The target is a Cupin 2 conserved barrel domain protein from bacteria: MQLQTGNLFSFEGTRGVDERIDMLVTGRHVNVERIVSMGHASPEGFWYDDSRAEWVVLLSGAAALEFEEDSMLHDMSPGDYVLIEPHCRHRVAWTHAEEPTVWLAIYCER

The starting binder is a nanobody of 119 residues: QLQLVESGGGLVQPGGSLRLSCEASGFTDSIVVTYWYRQAPGKQRELVAFIRISGLTGYADSVKGRFTISRDNAKNTVYLQMNSLRPEDTAIYYCVTMAIIDDVLNDYWGKGTPVTVSS

The two are predicted to dock like this:
């Protein structure tokens, strides 16, 4: 039996300026990824649109999400989470430019 | 050897459809995300859609409701279904795959597949 362990706040070896994305769990109906962002935002005019539900929590840092159906930004602080229903178009408006923002995202089919 | 092969481009009338394919070979379990970019003559390259290894997909506003990206993991192939095509969609479409090789995140580009939307 191989025990798989880790620390969500351990991400040494971030390379380049792009977001770091790590798959933690890969299953038939559930996927779990950890995302580390620093100053990243979705490209202008670009929206995520997934057929699965997404539950996402901000674990450290700061960010704001934008939802196409809502004209206001949704600020996120550590501990905040959002359940994003399938095909709910959303984007990352901004992430903290000077410290890492760590996200945990869970994608599931319902 | 790492290889990306695009196919499915061509000439189509406005309102028509095309399905682009990007077959990746040599990328065992290292792929993080696959993008479709396009570049029309004299214009900057534009991100059209992506699909992450997690399955998260995203689209540019300009293709909202018309394009759908998907992945067939058994064939290691990413598709871009393009419906309701417009002259503005005319461009060379590039498949771009980012992968971690030897703990380094690298991007790999296909040669591009041209799409022309004209009557």
């Amino acid at each position: 039996m191989q025990l798989q362990t880790g620390n969500l706040f351990s991400f040494e070896g971030t390379r380049g300026v792009d977001e770091r994305i790590d798959m933690l769990v890969t299953g038939r109906h559930v996927n779990v990824e950890r995302i580390v962002s620093m100053g990243h935002a979705s490209p202008e005019g670009f929206w995520y649109d997934d057929s699965r539900a997404e539950w996402v929590v901000l674990l450290s840092g700061a960010a704001a999400l934008e939802f196409e159906e809502d004209s206001m930004l949704h600020d996120m602080s550590p501990g905040d989470y959002v359940l994003i229903e399938p095909h709910c178009r959303h984007r990352v408006a901004w992430t903290h430019a000077e410290e890492p923002t760590v996200w945990l995202a869970i994608y599931c089919e319902r | 050897q790492l290889q990306l092969v695009e196919s499915g481009g061509g000439l189509v009338q406005p309102g028509g459809s095309l399905r682009l394919s990007c077959e990746a070979s040599g990328f065992t379990d290292s792929i993080v995300v696959t993008y479709w970019y396009r570049q029309a003559p004299g214009k900057q390259r534009e991100l059209v859609a992506f699909i992450r290894i997690s399955g998260l997909t995203g689209y540019a506003d300009s293709v909202k409701g018309r394009f759908t990206i998907s992945r067939d993991n058994a064939k290691n192939t990413v598709y871009l279904q393009m419906n309701s095509l417009r002259p503005e969609d005319t461009a060379i479409y590039y498949c771009v795959t980012m992968a971690i090789i030897d703990d380094v995140l690298n991007d790999y580009w296909g040669k591009g597949t041209p799409v022309t939307v004209s009557s």

Residues are numbered sequentially along each chain, not by an antibody scheme. All structures and binding outcomes here are computed, and none has been tested by experiment.

The site combines strands and loops. On the target's strands, I21 and M23 offer hydrophobic surface to binder V32 (CDR1) and I53 (CDR2), while target E33 pairs with binder R52 and S54. Target F46 and Y48 meet binder F50. Binder T57, Y59 and D61 form backbone hydrogen bonds with target D49, W47 and G45, respectively, and the binder's framework adds salt bridges to target E68 and R89. Note that each chain has an R52.

## Round 1: L105D

Each round mutates the template, meaning the best design so far. We begin in CDR3, where L105 only grazes target D18.

With L105D in place, the binder is predicted to outperform the starting design, and it becomes the template. The aspartate lightly touches target R15 and V17. A negative charge may suit the nearby arginine, although no salt bridge appears.

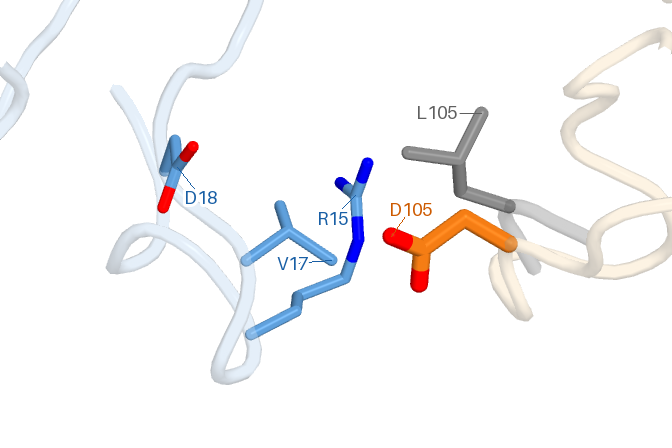
L105D near target R15, V17 and D18, with the old side chain in gray, the new one in orange and target residues in blue. The close-ups each come from a single predicted structure, whose polar contacts are dashed; the text counts only contacts that most of the models share.

## Round 2: Y59G

Y59, in CDR2, bonds backbone to backbone with target W47 and rests against target D49.

Predicted binding strength for Y59G is lower than for the template, which we keep. Glycine preserves the backbone bond but loses the packing, and binder G55 loses its hydrogen bond to target R52. The tyrosine side chain probably helps hold this segment in position.

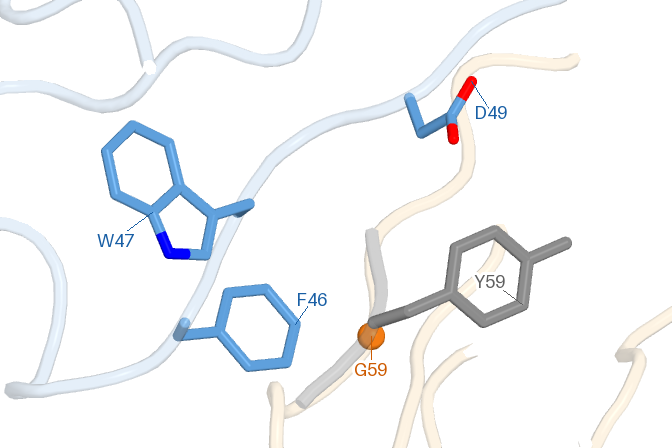
Y59G beside target F46, W47 and D49.

## Round 3: T57D

T57, also in CDR2, holds the backbone of target D49 through both its own backbone and its hydroxyl.

Were the binder to take on T57D, the expected result would be a large loss of binding, so T57 stays. The side-chain hydrogen bond disappears, and the new carboxylate lies close to target D50. That loss and the charge repulsion likely outweigh new links from binder Y35 and D103 to target D18 and R20.

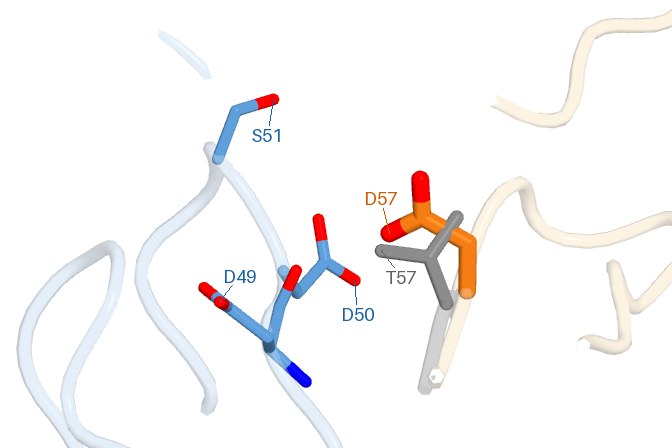
T57D with target D49, D50 and S51.

## Round 4: I53W/D103W/D105G

I53 in CDR2 lies against target M23. In CDR3, D103 brushes target R15, and D105 brushes target R15 and V17.

The prediction for I53W/D103W/D105G is sharply reduced affinity, and the template stands. The variant cannot be placed reliably on the target, so there are no contacts to read. Tryptophan's bulk or the removal of negative charge could be responsible.

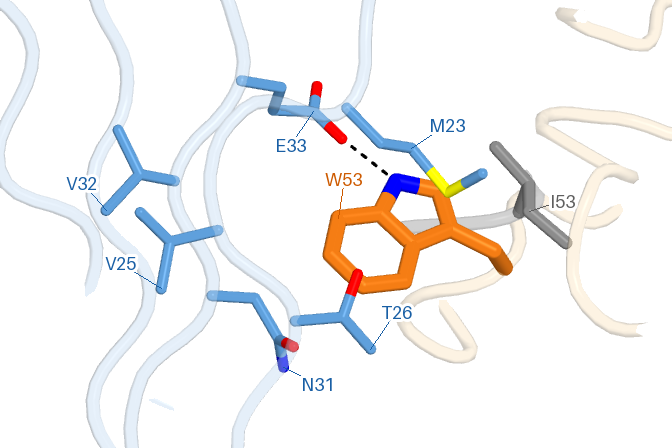
I53W among target M23, V25, N31 and E33.

## Round 5: R52S/S54T/G58E

These mutations all fall in CDR2. Binder R52 forms salt bridges with target E19 and E33 and leans on I21. S54 fits against target M23 and Y107 and hydrogen-bonds to target E33 and R52. G58 skims target F46 through D49.

The R52S/S54T/G58E variant is predicted to bind far worse and is dropped. No dependable binding geometry emerges. Removing the arginine's charge is a plausible cause, but so is crowding at position 54 or 58.

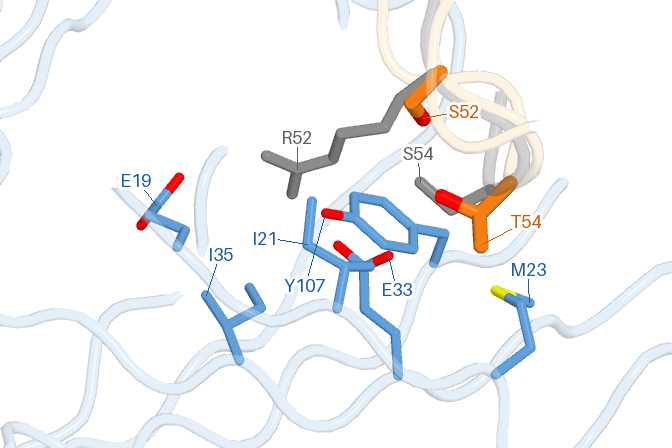
S54T and R52S laid onto the template's pose, near target E19, I21, M23, E33 and Y107.

## Round 6: S54Q

Now S54 changes alone. Recall that it sits against target M23 and Y107, with its hydroxyl bonded to target E33.

With S54Q in place, the modelled binder falls far short of the template, so serine remains. The variant's position on the target is uncertain. Glutamine can also form hydrogen bonds, but it may be too long for this space.

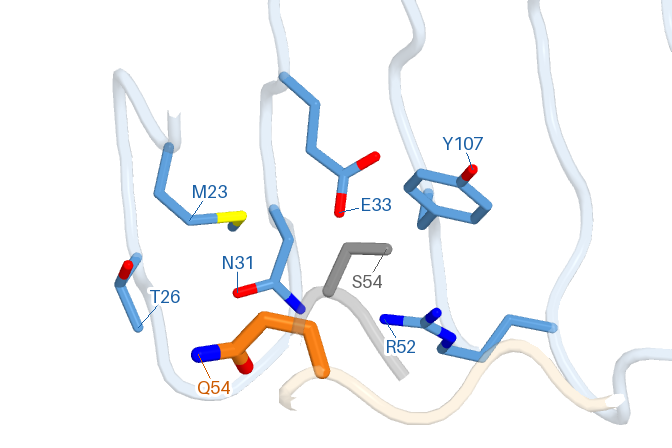
S54Q among target M23, N31, E33, R52 and Y107.

## Round 7: S54D

The same serine, with its hydrogen bond to target E33, becomes a short acidic residue.

Computed binding strength for S54D seems about level with the template, which is retained. The binder shifts, and D54 forms a salt bridge with target R52 while lying near the like charge of target E33. Binder R52 lets go of target E19 and I21, and G55 loses its hydrogen bond, but binder Y35 and L47 gain contacts with target D18 and P43. Gains and losses apparently cancel.

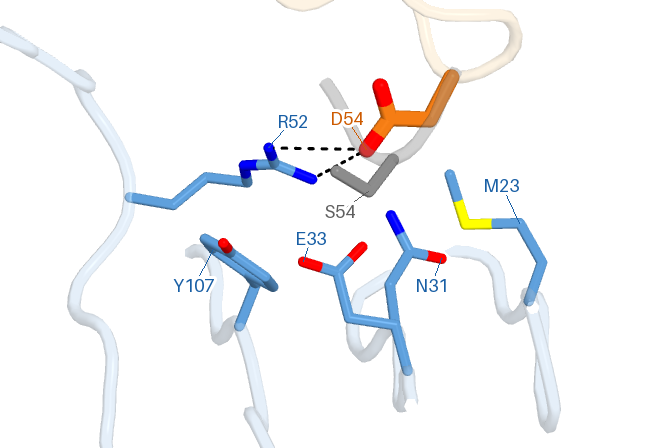
S54D with target M23, E33, R52 and Y107.

## Round 8: T57G/G58E/D105L

T57 bonds to the backbone of target D49, and G58 passes close to target F46 through D49. D105, lightly touching target R15 and V17, reverts to leucine.

Adopting T57G/G58E/D105L would bring a large predicted loss of binding, so the template is unchanged. No trustworthy complex results. Round 1 suggests the reversion costs something, and the CDR2 mutations may also disturb the backbone pairing.

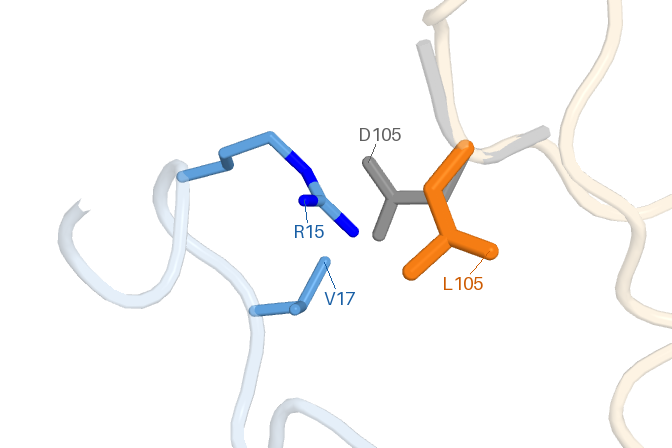
D105L laid onto the template's pose, beside target R15 and V17.

## Round 9: S54N/G55R/Y59F

In CDR2, S54 bonds to target E33, and the backbones of S54 and G55 both bond to target R52. Y59 contacts target W47 and D49.

S54N/G55R/Y59F is computed to be strongly affinity-reducing and is set aside. Its binding mode is unresolved. An arginine placed near target R52 might be repelled, but we cannot separate that from the other mutations.

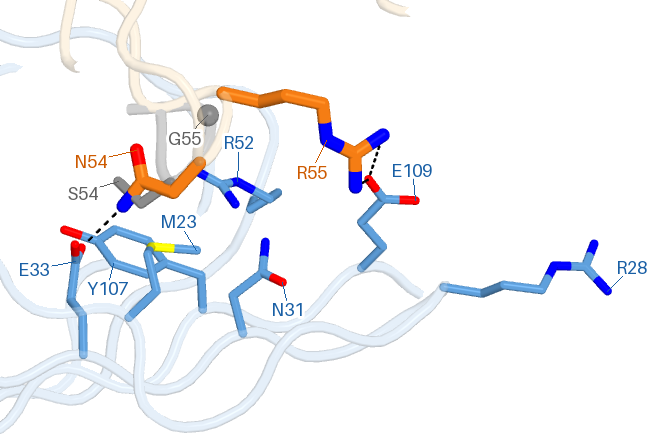
S54N and G55R near target N31, E33, R52 and Y107.

## Round 10: I100Q

I100, in CDR3, has no lasting contact with the target.

The I100Q variant is predicted to bind better and becomes the template. Glutamine makes light contact with target E19, R20 and I21, and binder D103 gains a salt bridge with target R20. A longer, polar side chain may help CDR3 settle against this stretch.

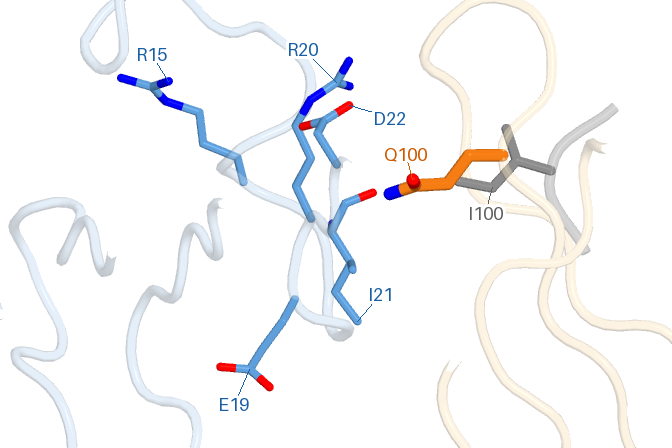
I100Q alongside target E19, R20 and I21.

## Round 11: V33A/I53L/N106Y

I53 rests on target M23, while V33 in CDR1 and N106 in CDR3 make no consistent target contact.

With V33A/I53L/N106Y in place, the binder is predicted to outperform the template, and all three mutations carry forward. L53 still meets target M23, and A33 and Y106 stay off the interface. The new bonds arise elsewhere: binder R52 reaches target Y107, and Q100 hydrogen-bonds to the backbone of target E19 and I21. This suggests an indirect adjustment of the loops, for which no single mutation can take credit.

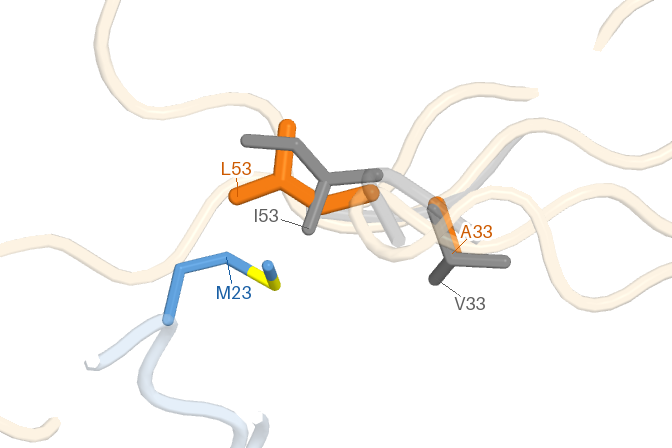
I53L and V33A, shown with target M23.

## Round 12: G55D

G55 bonds through its backbone to target R52.

Predicted binding for G55D is weaker than for the template, so glycine stays. Aspartate keeps that bond but forms no salt bridge with the arginine. The contacts do not explain the loss; perhaps the loop needs backbone angles that glycine adopts more easily.

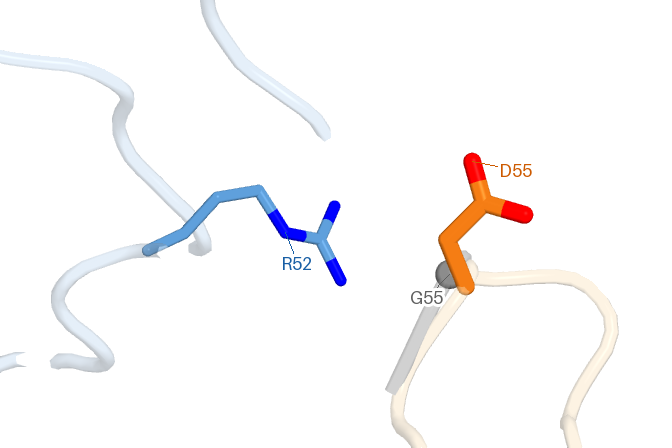
G55D next to target R52.

## Round 13: R52V/L56H/T57R

Binder R52 now engages target E19, I21, E33 and Y107. Further along CDR2, L56 nestles against target Y48, D50 and Y107, and T57 bonds to target D49.

Were the binder to take on R52V/L56H/T57R, modelled binding would fall steeply, so we keep the template. H56 retains the packing and adds hydrogen bonds to target E54 and Y107. However, V52 keeps only the contact with target I21, R57 keeps only the backbone pairing, and binder V32, S54 and G55 lose contacts. The new bonds probably cannot repay these losses, which include the salt bridges.

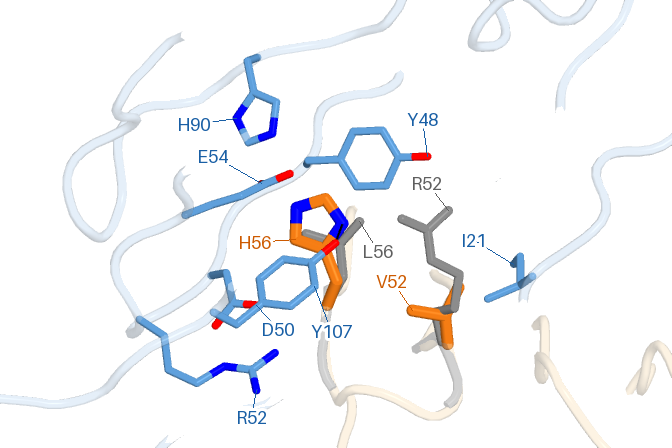
L56H and R52V with target I21, Y48, D50, E54 and Y107.

## Round 14: L53I/G58W/D105R

L53 contacts target M23, and G58 skims target F46 through D49. In this template, D105 grazes target D18.

The computed verdict on L53I/G58W/D105R is much lower affinity, and it is not adopted. No reliable arrangement of the complex is found. Earlier templates tolerate I53, so suspicion falls on the bulk at position 58 or the charge reversal at 105.

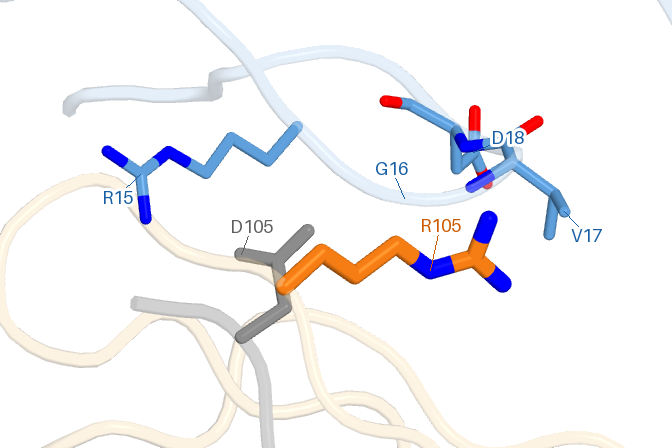
D105R near target R15, G16, V17 and D18.

## Round 15: R52K/T57A/M98Q

Binder R52 bridges target E19 and E33, and the T57 hydroxyl bonds to target D49. M98 in CDR3 has no stable target contact.

The R52K/T57A/M98Q variant is expected to bind far worse, and the template holds. Lysine retains only the salt bridge to target E33, alanine keeps only the backbone pairing, and Q98 just reaches target D18 and E19. Positive charge alone may not replace arginine's broad guanidinium group, though the missing hydroxyl could matter too.

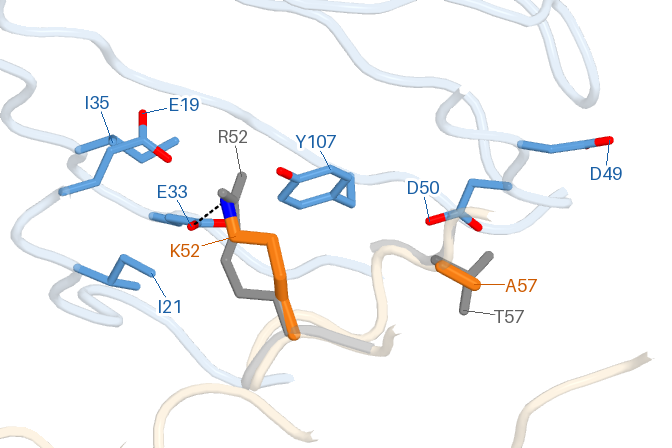
R52K and T57A with target E19, E33, D49 and Y107.

## Round 16: R52W/V104N/D105H

Binder R52, the partner of target E19 and E33, changes along with two CDR3 residues. V104 has no persistent contact, and D105 brushes target D18.

With R52W/V104N/D105H in place, the binder is predicted to underperform the template by a wide margin and is discarded. W52 lies against target I21, E33 and I35, while H105 meets target R20 and bonds to the I21 backbone. Yet the arginine's salt bridges vanish, binder V32 leaves target I21, and Q100 loses its bond to target E19. Added packing seems a poor exchange for pairing those glutamates.

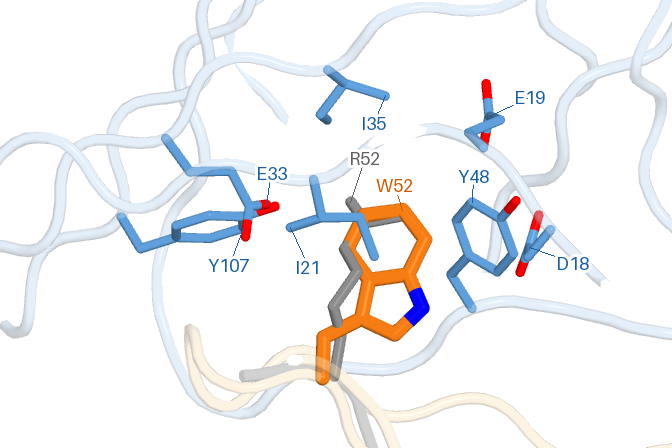
R52W among target E19, I21, E33, I35 and Y107.

## Round 17: V32D

Binder V32, in CDR1, makes hydrophobic contact with target I21.

Predicted binding strength for V32D is far lower than for the template, so valine stays. Aspartate hardly reaches the isoleucine, binder Q100 loses its hydrogen bonds to the target backbone, and binder R52 loses its packing against target E33. A charge beside this nonpolar side chain likely unsettles the neighboring contacts.

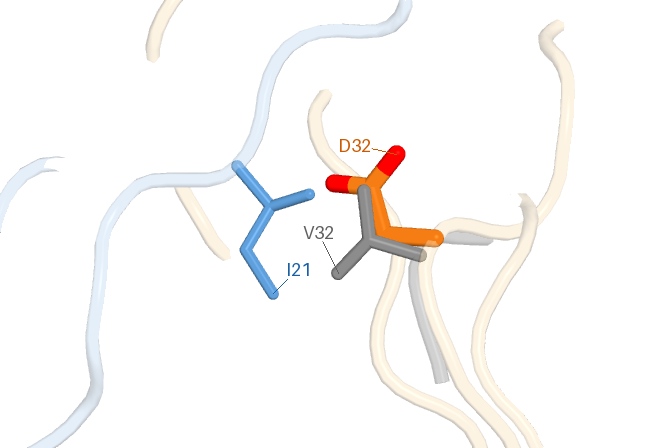
V32D beside target I21.

## The resulting design

The best design overall comes from round 11 and carries V33A/I53L/I100Q/L105D/N106Y: QLQLVESGGGLVQPGGSLRLSCEASGFTDSIVATYWYRQAPGKQRELVAFIRLSGLTGYADSVKGRFTISRDNAKNTVYLQMNSLRPEDTAIYYCVTMAQIDDVDYDYWGKGTPVTVSS

It is predicted to bind far better than the starting nanobody, and its interface is modelled with confidence.

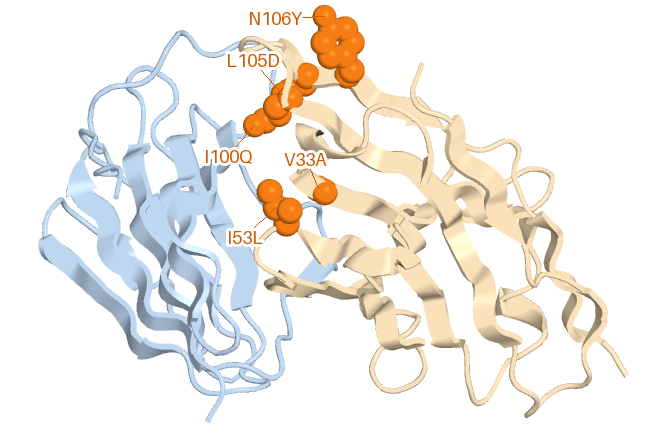
The final complex, with the target in pale blue, the binder in pale orange and side chains that differ from the start as orange spheres.

## What this target wants

The predictions favor an interface built on CDR2. Binder position 52 is best served by arginine, which spans target E19 and E33, although its replacements all come with other mutations. Position 54 suits a short polar residue, serine or aspartate, and position 55 suits glycine. Threonine at 57 and tyrosine at 59 support the backbone pairing with target D49 and W47.

Around this core, the favored design keeps hydrophobic side chains: V32 on target I21, L53 on target M23, and L47, F50 and L56 on the aromatic surface of target F46, Y48 and Y107. Framework D61 and K64 supply salt bridges whose importance is untested. In CDR3, the predictions favor polar residues, with Q100 bonding to the target backbone, D103 pairing with target R20, and aspartate preferred over leucine at 105.

The predictions argue against aspartate at binder positions 32, 55 and 57, glutamine at 54 and glycine at 59. Larger residues at 58 also look risky, though that evidence comes only from combined mutations.